Nanobody substitutions at a helical site on ribonuclease VapC

The site on ribonuclease VapC from Thermaceae posed a problem of mixed chemistry. Its helices and adjoining loops presented leucines and a tryptophan close beside several glutamates. A binder had to cover the greasy side chains without stripping water from the acids and leaving them unpartnered.

Target sequence: MEIPDLNVWFALLVPEHPFHSQALRYWEEAEDPALVRVTALGLLRLLTNPTAMDGKPLTVAEAWRVYRELRVASGVPLREEPPELEKVLEGFLSGVTPRLWTDAYLAAFALAGGYRLVSFDRDFLRFPGVPLKLLVP

Starting nanobody (VHH): DVQLVESGGGVVQPGGSLRLSCVASGYTGGFKGMGWYRQAPGKEREKVAHIIIGSFQFYADSAKGRFTISRDESKNTVYLQMNSLRPEDTAAYYCRANFRGTPTDYWGQGTLVTVSS

Modelled complex:
């Protein structure tokens, strides 16, 4: 059971993204990718952000429809926060910088919940014990 | 078992149009994607167009501006409208689909498109 990080979802949904083909291949092969709430919110923010979308953001209504299609048409579940998350996260604190709080949360979510984290970003290797699938170009 | 049935192939003159259909059945999970690939004699199979996540459409460069992919969600059918056809579009066209909880790489039997001058 797998949880892609924000950049995997974003690359999938943006054809001009440099890693779109890799994200698409992952999506086509994956049996059970899931969303986490923080990732879902981040995705909605990026899809409506002019800078992130190269001046062509989705409207709020369009981004919401995309999210609904993921959840309803594709049946992508939204996973609950594991009860042990904060205890696991405490074990990661030495690897956290201000820009890495969300990454550390996601890594703790994966480890505490028994999920494999899916990402392009090797920075996740800094969180010990996290099951990780690194996607490569 | 997921089954994909293509139709709509045929012989057409350059500049003509064809509409391909692919009907999916036997799936139990949510929609992940459906699309069209093609293979000309002696060439590798290549992606033409696909829809993921219900309505996100993507096209190969060779198809942009001439081909339109669409989906009838109620019939779980994907269409490829091919306009301004060229001899280079001559190929067997294969439907591919992915559904949640099924193996990847479900393929149809193919439908032939011949564009001849």
């Amino acid at each position: 059971m797998e949880i892609p990080d924000l950049n995997v979802w974003f690359a999938l949904l943006v054809p001009e993204h440099p890693f779109h083909s890799q994200a698409l291949r992952y999506w086509e092969e994956a049996e059970d990718p899931a969303l986490v709430r923080v990732t879902a919110l981040g995705l909605l923010r990026l899809l409506t952000n002019p800078t992130a979308m190269d001046g062509k953001p989705l409207t709020v209504a369009e981004a919401w429809r995309v999210y609904r299609e993921l959840r309803v048409a594709s049946g992508v579940p939204l996973r609950e926060e594991p009860p042990e998350l904060e205890k696991v996260l405490e074990g990661f604190l030495s690897g956290v910088t201000p820009r890495l709080w969300t990454d550390a949360y996601l890594a703790a979510f994966a480890l505490a919940g028994g999920y494999r984290l899916v990402s392009f970003d090797r920075d996740f290797l800094r969180f010990p014990g996290v099951p990780l699938k690194l996607l490569v170009p | 078992d997921v089954q994909l049935v293509e139709s709509g192939g045929g012989v057409v003159q350059p500049g003509g149009s064809l509409r391909l259909s692919c009907v999916a059945s036997g799936y139990t999970g949510g929609f992940k994607g459906m699309g069209w690939y093609r293979q000309a004699p002696g060439k590798e199979r290549e992606k033409v167009a696909h829809i993921i996540i219900g309505s996100f459409q993507f096209y190969a460069d060779s198809a942009k501006g001439r081909f339109t992919i669409s989906r009838d969600e109620s019939k779980n059918t994907v269409y490829l409208q091919m306009n301004s056809l060229r001899p280079e579009d001559t190929a067997a066209y294969y439907c591919r689909a992915n559904f949640r909880g099924t193996p990847t790489d479900y393929w149809g039997q193919g439908t032939l498109v011949t564009v001849s001058s």

Both chains are numbered sequentially, with no antibody numbering scheme. All structures and binding outcomes here were computed, not measured.

At the start, the nanobody's CDR1 loop lay against target W27, A73 and S74. CDR2 covered target L12, L13 and L24 and reached E69, while CDR3 met target E28 and P33. Each mutant was built on the working design, the best so far, and compared with it. Substitutions always refer to the binder.

Mutant 1. Versus the starting design, the F31L, I52Q, R96K variant was predicted to be a far weaker binder, and was dropped. F31 had hydrogen-bonded through its backbone to target A73 and S74, I52 had rested on target L12, L24 and W27, and R96 had formed a salt bridge with target E28. A polar glutamine might suit that greasy patch poorly, but the mutant could not be placed reliably and no single substitution could be blamed.

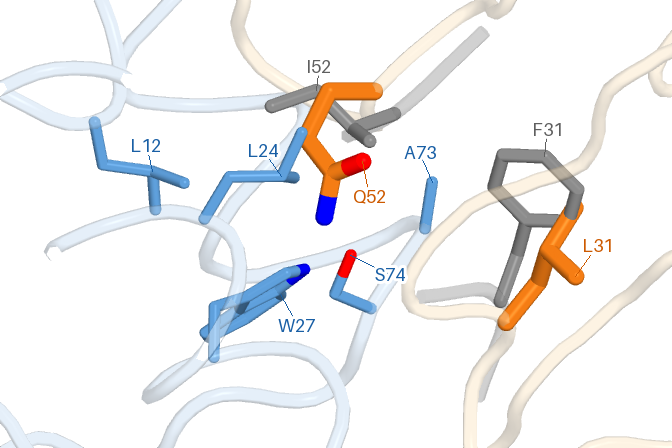
I52Q and F31L near target L12, L24, W27, A73 and S74, with old side chains gray, new ones orange and target residues blue. These views use one predicted model apiece and draw its polar contacts as dashes; the text goes by what most predictions agree on, which may be fewer bonds.

Mutant 2. F31V alone was expected to render the binder less potent, and was set aside. Its placement on the target was uncertain. Valine can make the same backbone hydrogen bonds as F31, so those contacts did not explain the loss. Perhaps the ring helped hold CDR1 in shape.

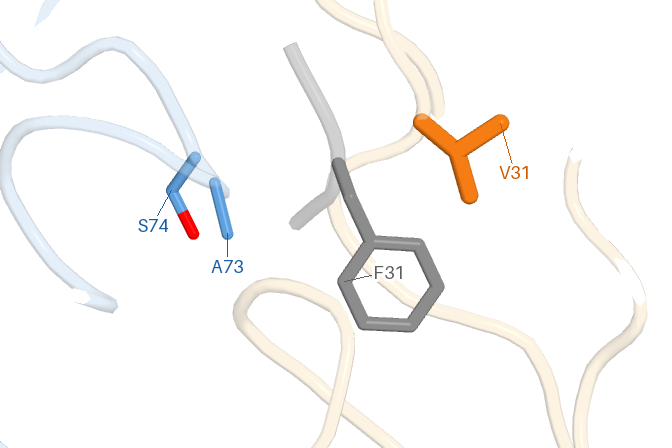
F31V beside target A73 and S74.

Mutant 3. The F56T, N98H, P103S form was predicted to grip the target more tightly, and became the working design. In CDR2, F56 had lain against target L13 and V66, whereas threonine only grazed L13. In CDR3, histidine kept the contact with target E28, and serine came just within reach of target E29 and E31. The salt bridge from binder K47 to target E28 disappeared, and binder E73 approached the like-charged target E69. These contacts offered no clear reason for the gain.

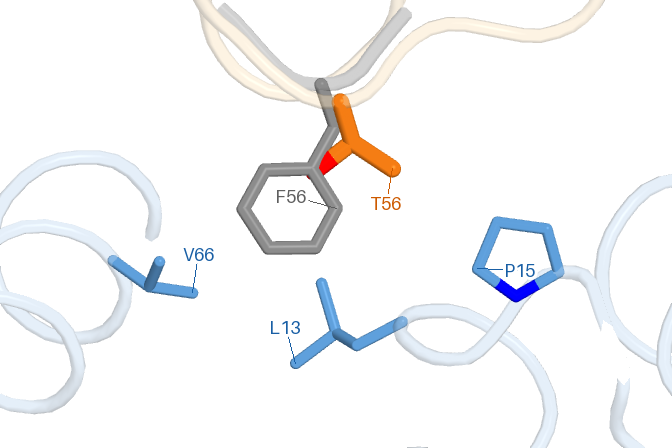
F56T with target L13, P15 and V66.

Mutant 4. With G30I, G54A, G101I and S103N, the binder was modelled to bind far less readily, and was discarded. No dependable complex emerged. G30 had skimmed target A73 and S74, G54 had skimmed target E69, and G101 had shared a backbone hydrogen bond with target E31. Glycine permits tight approaches and unusual backbone angles, so replacing three at once may have distorted the loops.

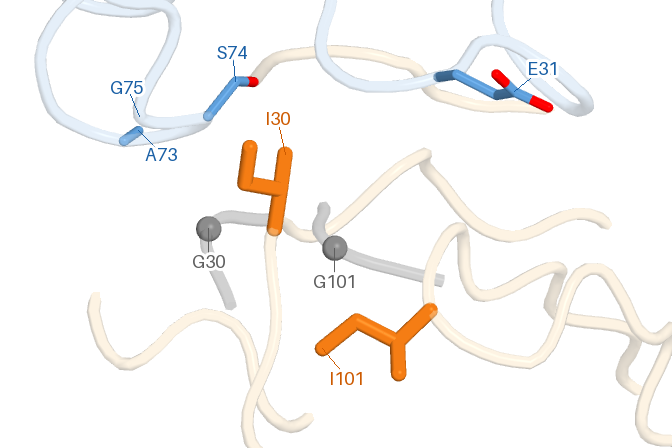
G30I and G101I near target E31, A73, S74 and G75.

Mutant 5. Versus the working design, the R100M variant was computed to be the stronger binder, and was carried forward. This CDR3 arginine had touched target D32, P33 and G75, hydrogen-bonding to the backbones of the last two. Methionine gave up those bonds and settled against target W27, P33 and S74. A flexible, uncharged side chain probably suited the tryptophan and proline rings better. Elsewhere, binder T56 gained a hydrogen bond to the target L13 backbone, and the G54 backbone bonded to target E69.

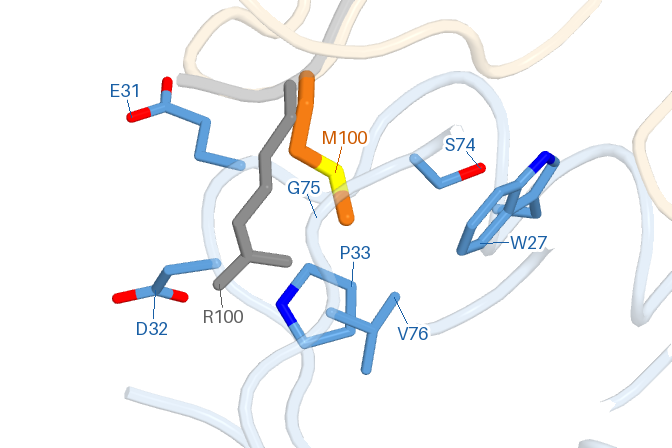
R100M among target W27, E31, D32, P33, S74, G75 and V76.

Mutant 6. G30V, K32Y and S103H together were predicted to make the binder far less potent, and were rejected. The model found no convincing arrangement. In CDR1, K32 had lain along target W27 and hydrogen-bonded to the backbones of target W27, E28 and A30. Tyrosine could hardly reproduce a lysine amine's reach among carbonyls, though the other substitutions may also have mattered.

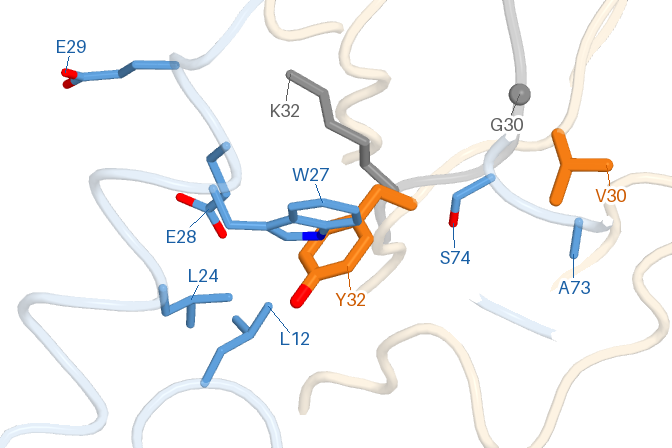
K32Y and G30V laid onto the earlier design's pose, with target L12, L24, W27, E28, E29, A73 and S74.

Mutant 7. The G30S, G54L, T102V form gripped far less tightly in the prediction, and was not kept. Serine pressed against target S74, leucine met target E69 in place of a backbone hydrogen bond, and valine remained peripheral. Binder F31 lost its bond to target A73, and I53 left target L13 and L70. The added bulk may have nudged both loops out of position.

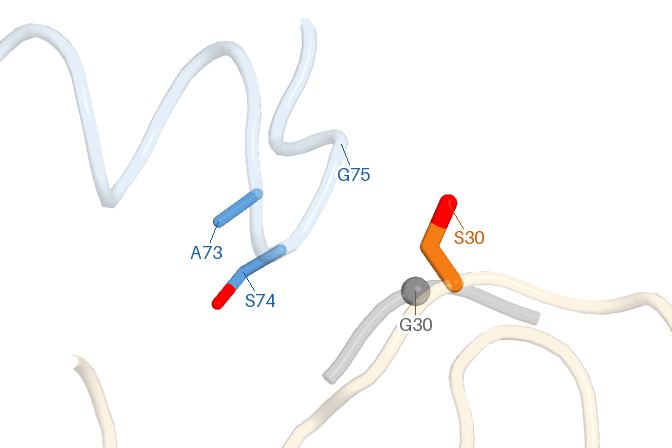
G30S beside target A73, S74 and G75.

Mutant 8. Given I52T, I53L, S55V and T102D, the binder was expected to bind less readily, so the working design stood. Threonine still touched target L12. Leucine kept target L13, W27 and L70 but left E69, while valine moved against target V66 and E69. The bond from binder G54 to target E69 was lost. Aspartate near target E28 and E31 may have added repulsion.

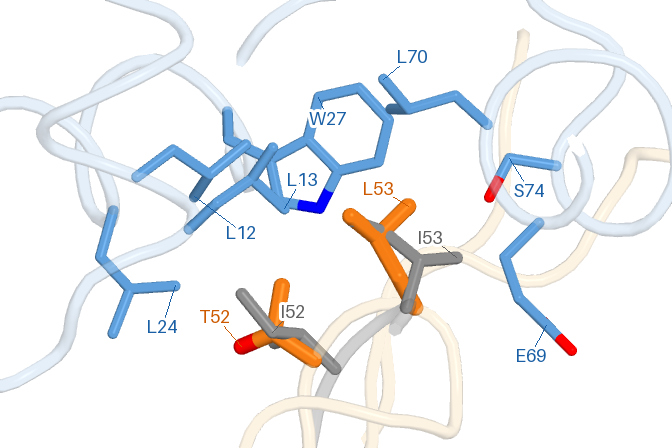
I53L and I52T with target L12, L13, L24, W27, E69, L70 and S74.

Mutant 9. Against the working design, the G30W variant was predicted to be much the weaker binder, and was dropped. Tryptophan leaned on target S74 and G75, and binder F58 gained contact with target P15 and H20. However, the hydrogen bonds from binder F31 to target A73 and from T56 to target L13 vanished, and M100 left target W27. This single substitution suggested that a side chain here could displace more useful contacts than it added.

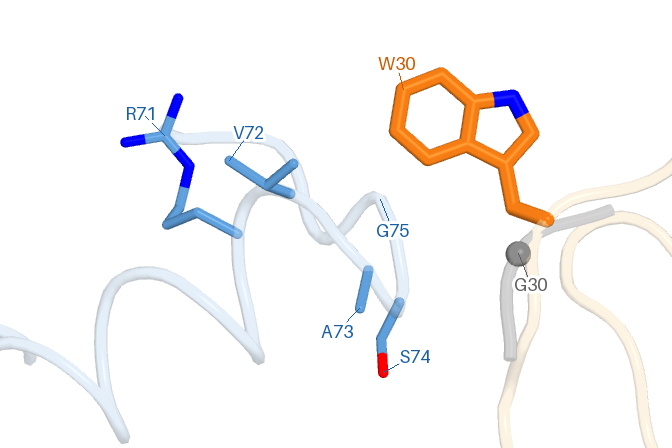
G30W beside target R71, V72, A73, S74 and G75.

Mutant 10. G54P left the binder about equally potent in the prediction, and was not adopted. Proline has no backbone NH to donate, and it replaced the hydrogen bond to target E69 with simple contact. Binder I52 gained target L24 and W27, while I53 exchanged target L70 for V66. The gains and losses apparently balanced.

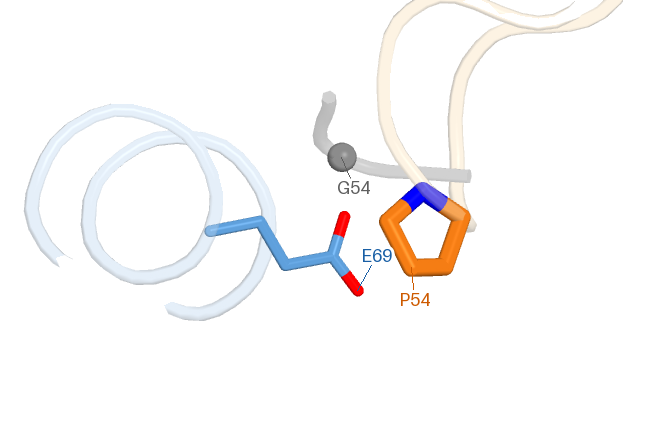
G54P beside target E69, with the old binder laid onto the new pose.

Mutant 11. The G30P, H50Y, I53V, S103N form was modelled to grip less tightly, and was set aside. Proline met target S74, and tyrosine kept the contact with target L24. Valine no longer reached target L13, asparagine let go of target E29, and binder T56 lost its bond to the target L13 backbone. Several small losses may have added up.

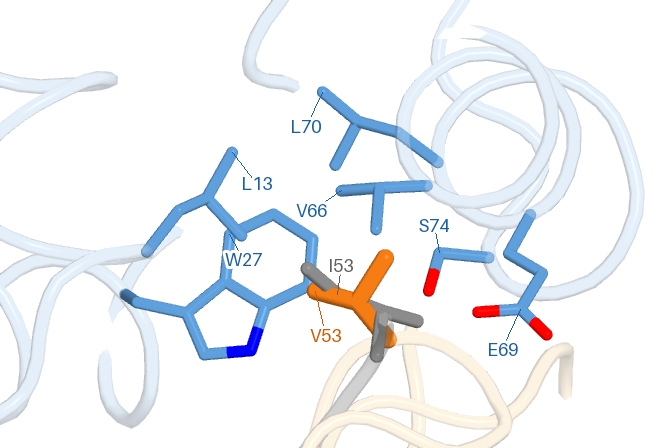
I53V with target L13, W27, V66, E69, L70 and S74.

Mutant 12. Carrying G33S, I53T, G54A and T102S, the binder was predicted to bind more readily, and became the working design. Serine at 33 hydrogen-bonded to target E28, where glycine had made no lasting contact. Threonine at 53 gave up target L13, W27 and L70 but stayed against E69, alanine preserved the backbone bond to E69, and S102 remained peripheral. Binder H50 gained a hydrogen bond to target H20, and binder E73 withdrew from target E69. Better polar pairing plausibly outweighed the lost greasy contacts, though no substitution could take sole credit.

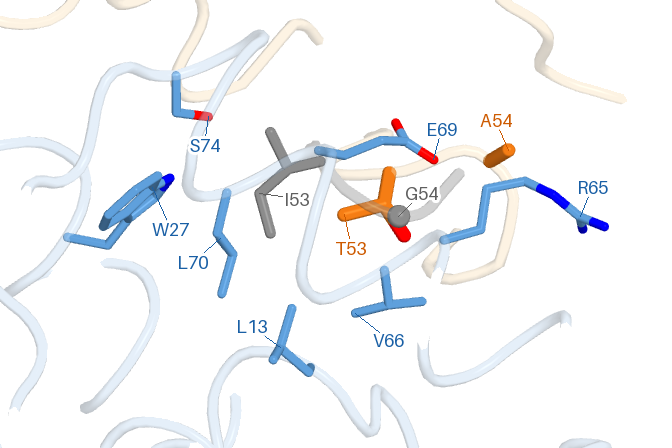
I53T and G54A with target L13, W27, R65, V66, E69, L70 and S74.

Mutant 13. Versus the working design, the F31N, K32Y, Q57D, G101S variant was computed to be a far weaker binder, and was discarded. Its position could not be trusted. Q57 and G101 had only brushed target P15 and E31, respectively, so suspicion fell on the CDR1 pair that had bonded around target W27 and A73.

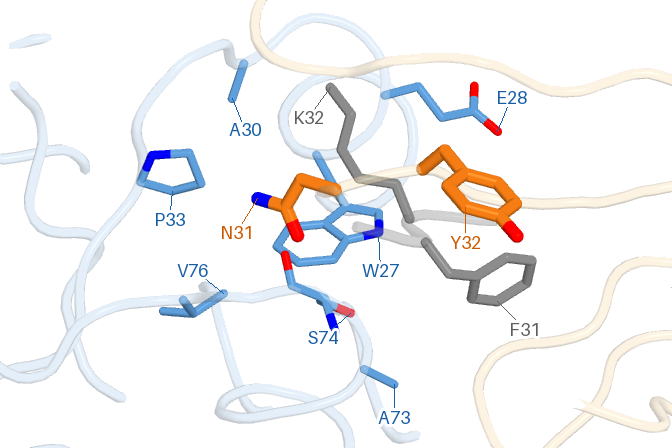
F31N and K32Y laid onto the earlier design's pose, with target W27, E28, A30, P33, A73, S74 and V76.

Mutant 14. K32Y, F58M and R96N were expected to leave the binder far less potent, and were rejected. No reliable complex was found. F58 had rested on target P15, and R96 had sat at the fringe of target E28. Removing two positive charges beside an acidic stretch may have compounded the loss of the lysine's hydrogen bonds.

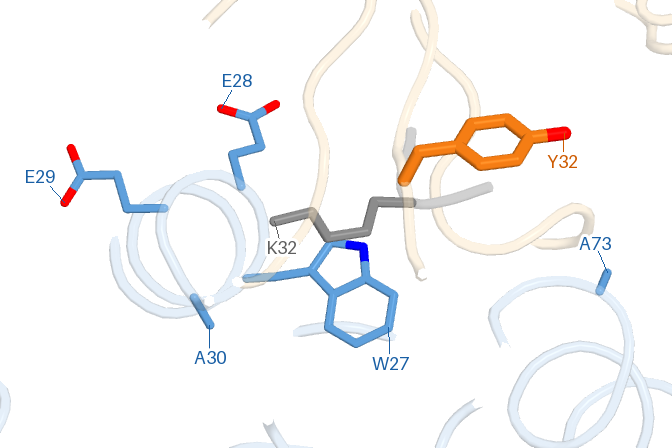
K32Y laid onto the earlier design's pose, with target W27, E28, E29, A30 and A73.

Mutant 15. The K32Y, S33T, T53K form was predicted to grip far less tightly, and was not kept. S33T retained a hydroxyl for target E28, and T53K offered a positive charge to target E69, yet the binder found no well-defined placement. The recurring K32Y was a likely contributor, although it was never tested alone.

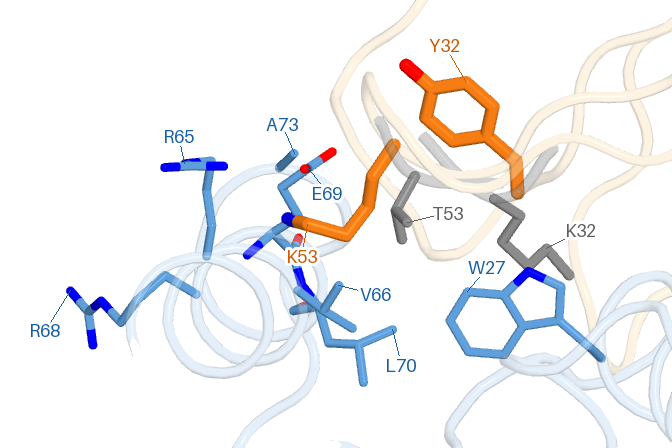
K32Y and T53K laid onto the earlier design's pose, with target W27, R65, V66, R68, E69, L70 and A73.

Mutant 16. With F31I, K32Y, H50V and I52G, the binder was modelled to bind far less readily, and was dropped. Its docking was again uncertain. Besides the CDR1 changes, valine could not make H50's hydrogen bond to target H20, and glycine left no side chain to cover target L12 and L24. Any of these might have contributed.

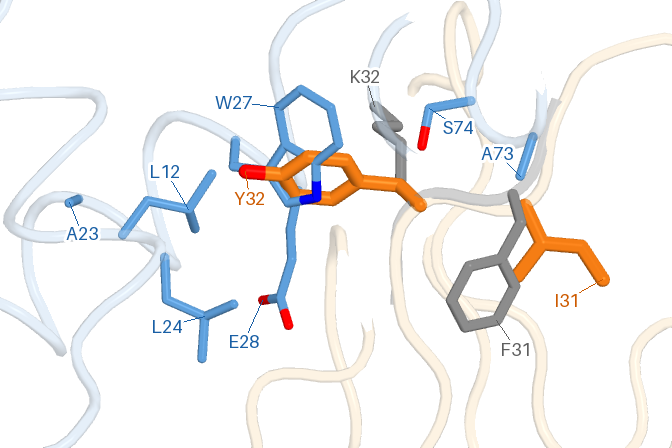
K32Y and F31I laid onto the earlier design's pose, with target L12, A23, L24, W27, E28, A73 and S74.

Mutant 17. Versus the working design, the I52V variant was predicted to be about as good a binder, and did not replace it. The shorter valine kept target L12 but lost L24, while binder G101 regained its backbone bond to target E31. This position apparently tolerated a slightly smaller hydrophobic side chain.

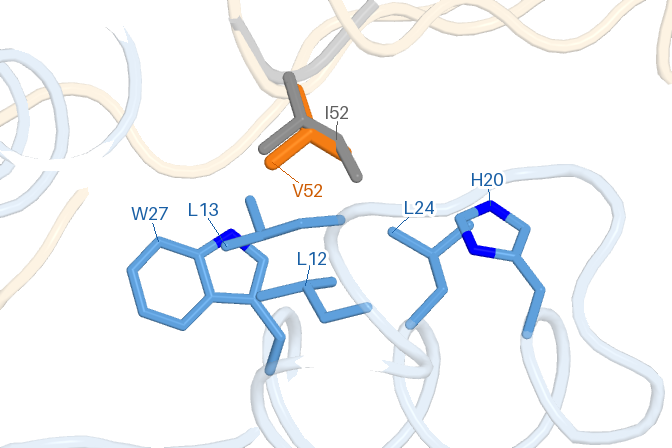
I52V with target L12, L13, H20, L24 and W27.

Mutant 18. S33F, T56V and G101Y were computed to render the binder less potent, and were set aside. Phenylalanine touched target L24, valine lay against target L13, P15 and V66, and tyrosine grazed target D32. The serine and threonine hydrogen bonds to target E28 and L13 were gone, and binder M100 left target W27 and S74. New polar links from binder R96 to target E28 and from T53 to target E69 apparently did not compensate.

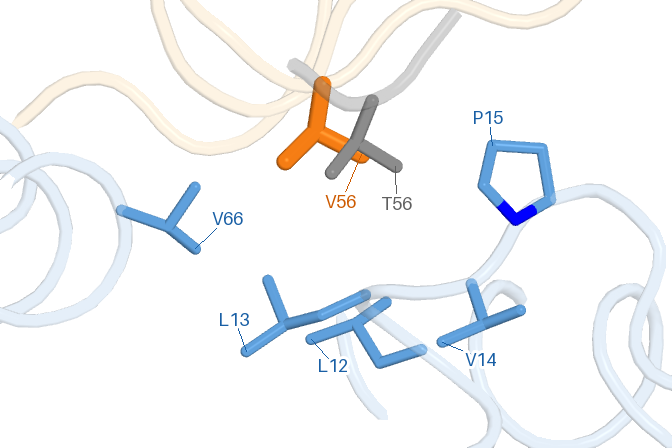
T56V with target L12, L13, V14, P15 and V66.

The best design overall was mutant 12, predicted to bind far better than the start and with a confidently modelled interface. It carried G33S, I53T, G54A, F56T, N98H, R100M, T102S and P103S.

Final sequence: DVQLVESGGGVVQPGGSLRLSCVASGYTGGFKSMGWYRQAPGKEREKVAHIITASTQFYADSAKGRFTISRDESKNTVYLQMNSLRPEDTAAYYCRAHFMGSSTDYWGQGTLVTVSS

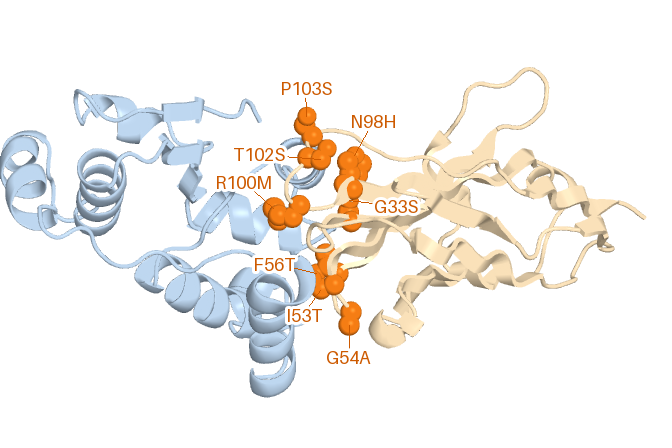
The final complex, with the target pale blue, the binder pale orange and side chains that differ from the start as orange spheres.

For this target, the predictions favored a CDR1 that kept G30, F31 and K32, with the F31 backbone bonded to target A73 and S74 and the lysine reaching the backbone around target W27. They favored methionine over arginine at binder position 100, against target W27 and P33, and isoleucine or valine at 52, over target L12.

Around those contacts, the favored side chains were mostly small or polar: serine at 33 for target E28, threonine at 56 for the target L13 backbone, histidine at 50 for target H20, and threonine at 53 with a compact residue at 54 beside target E69. The evidence for these came largely from combined substitutions.

The predictions argued against replacing G30, F31 or K32, although only G30W and F31V were tested singly. They also argued against trading the hydroxyls at 33 and 56 together for hydrophobic bulk, since more contact did not by itself mean stronger predicted binding.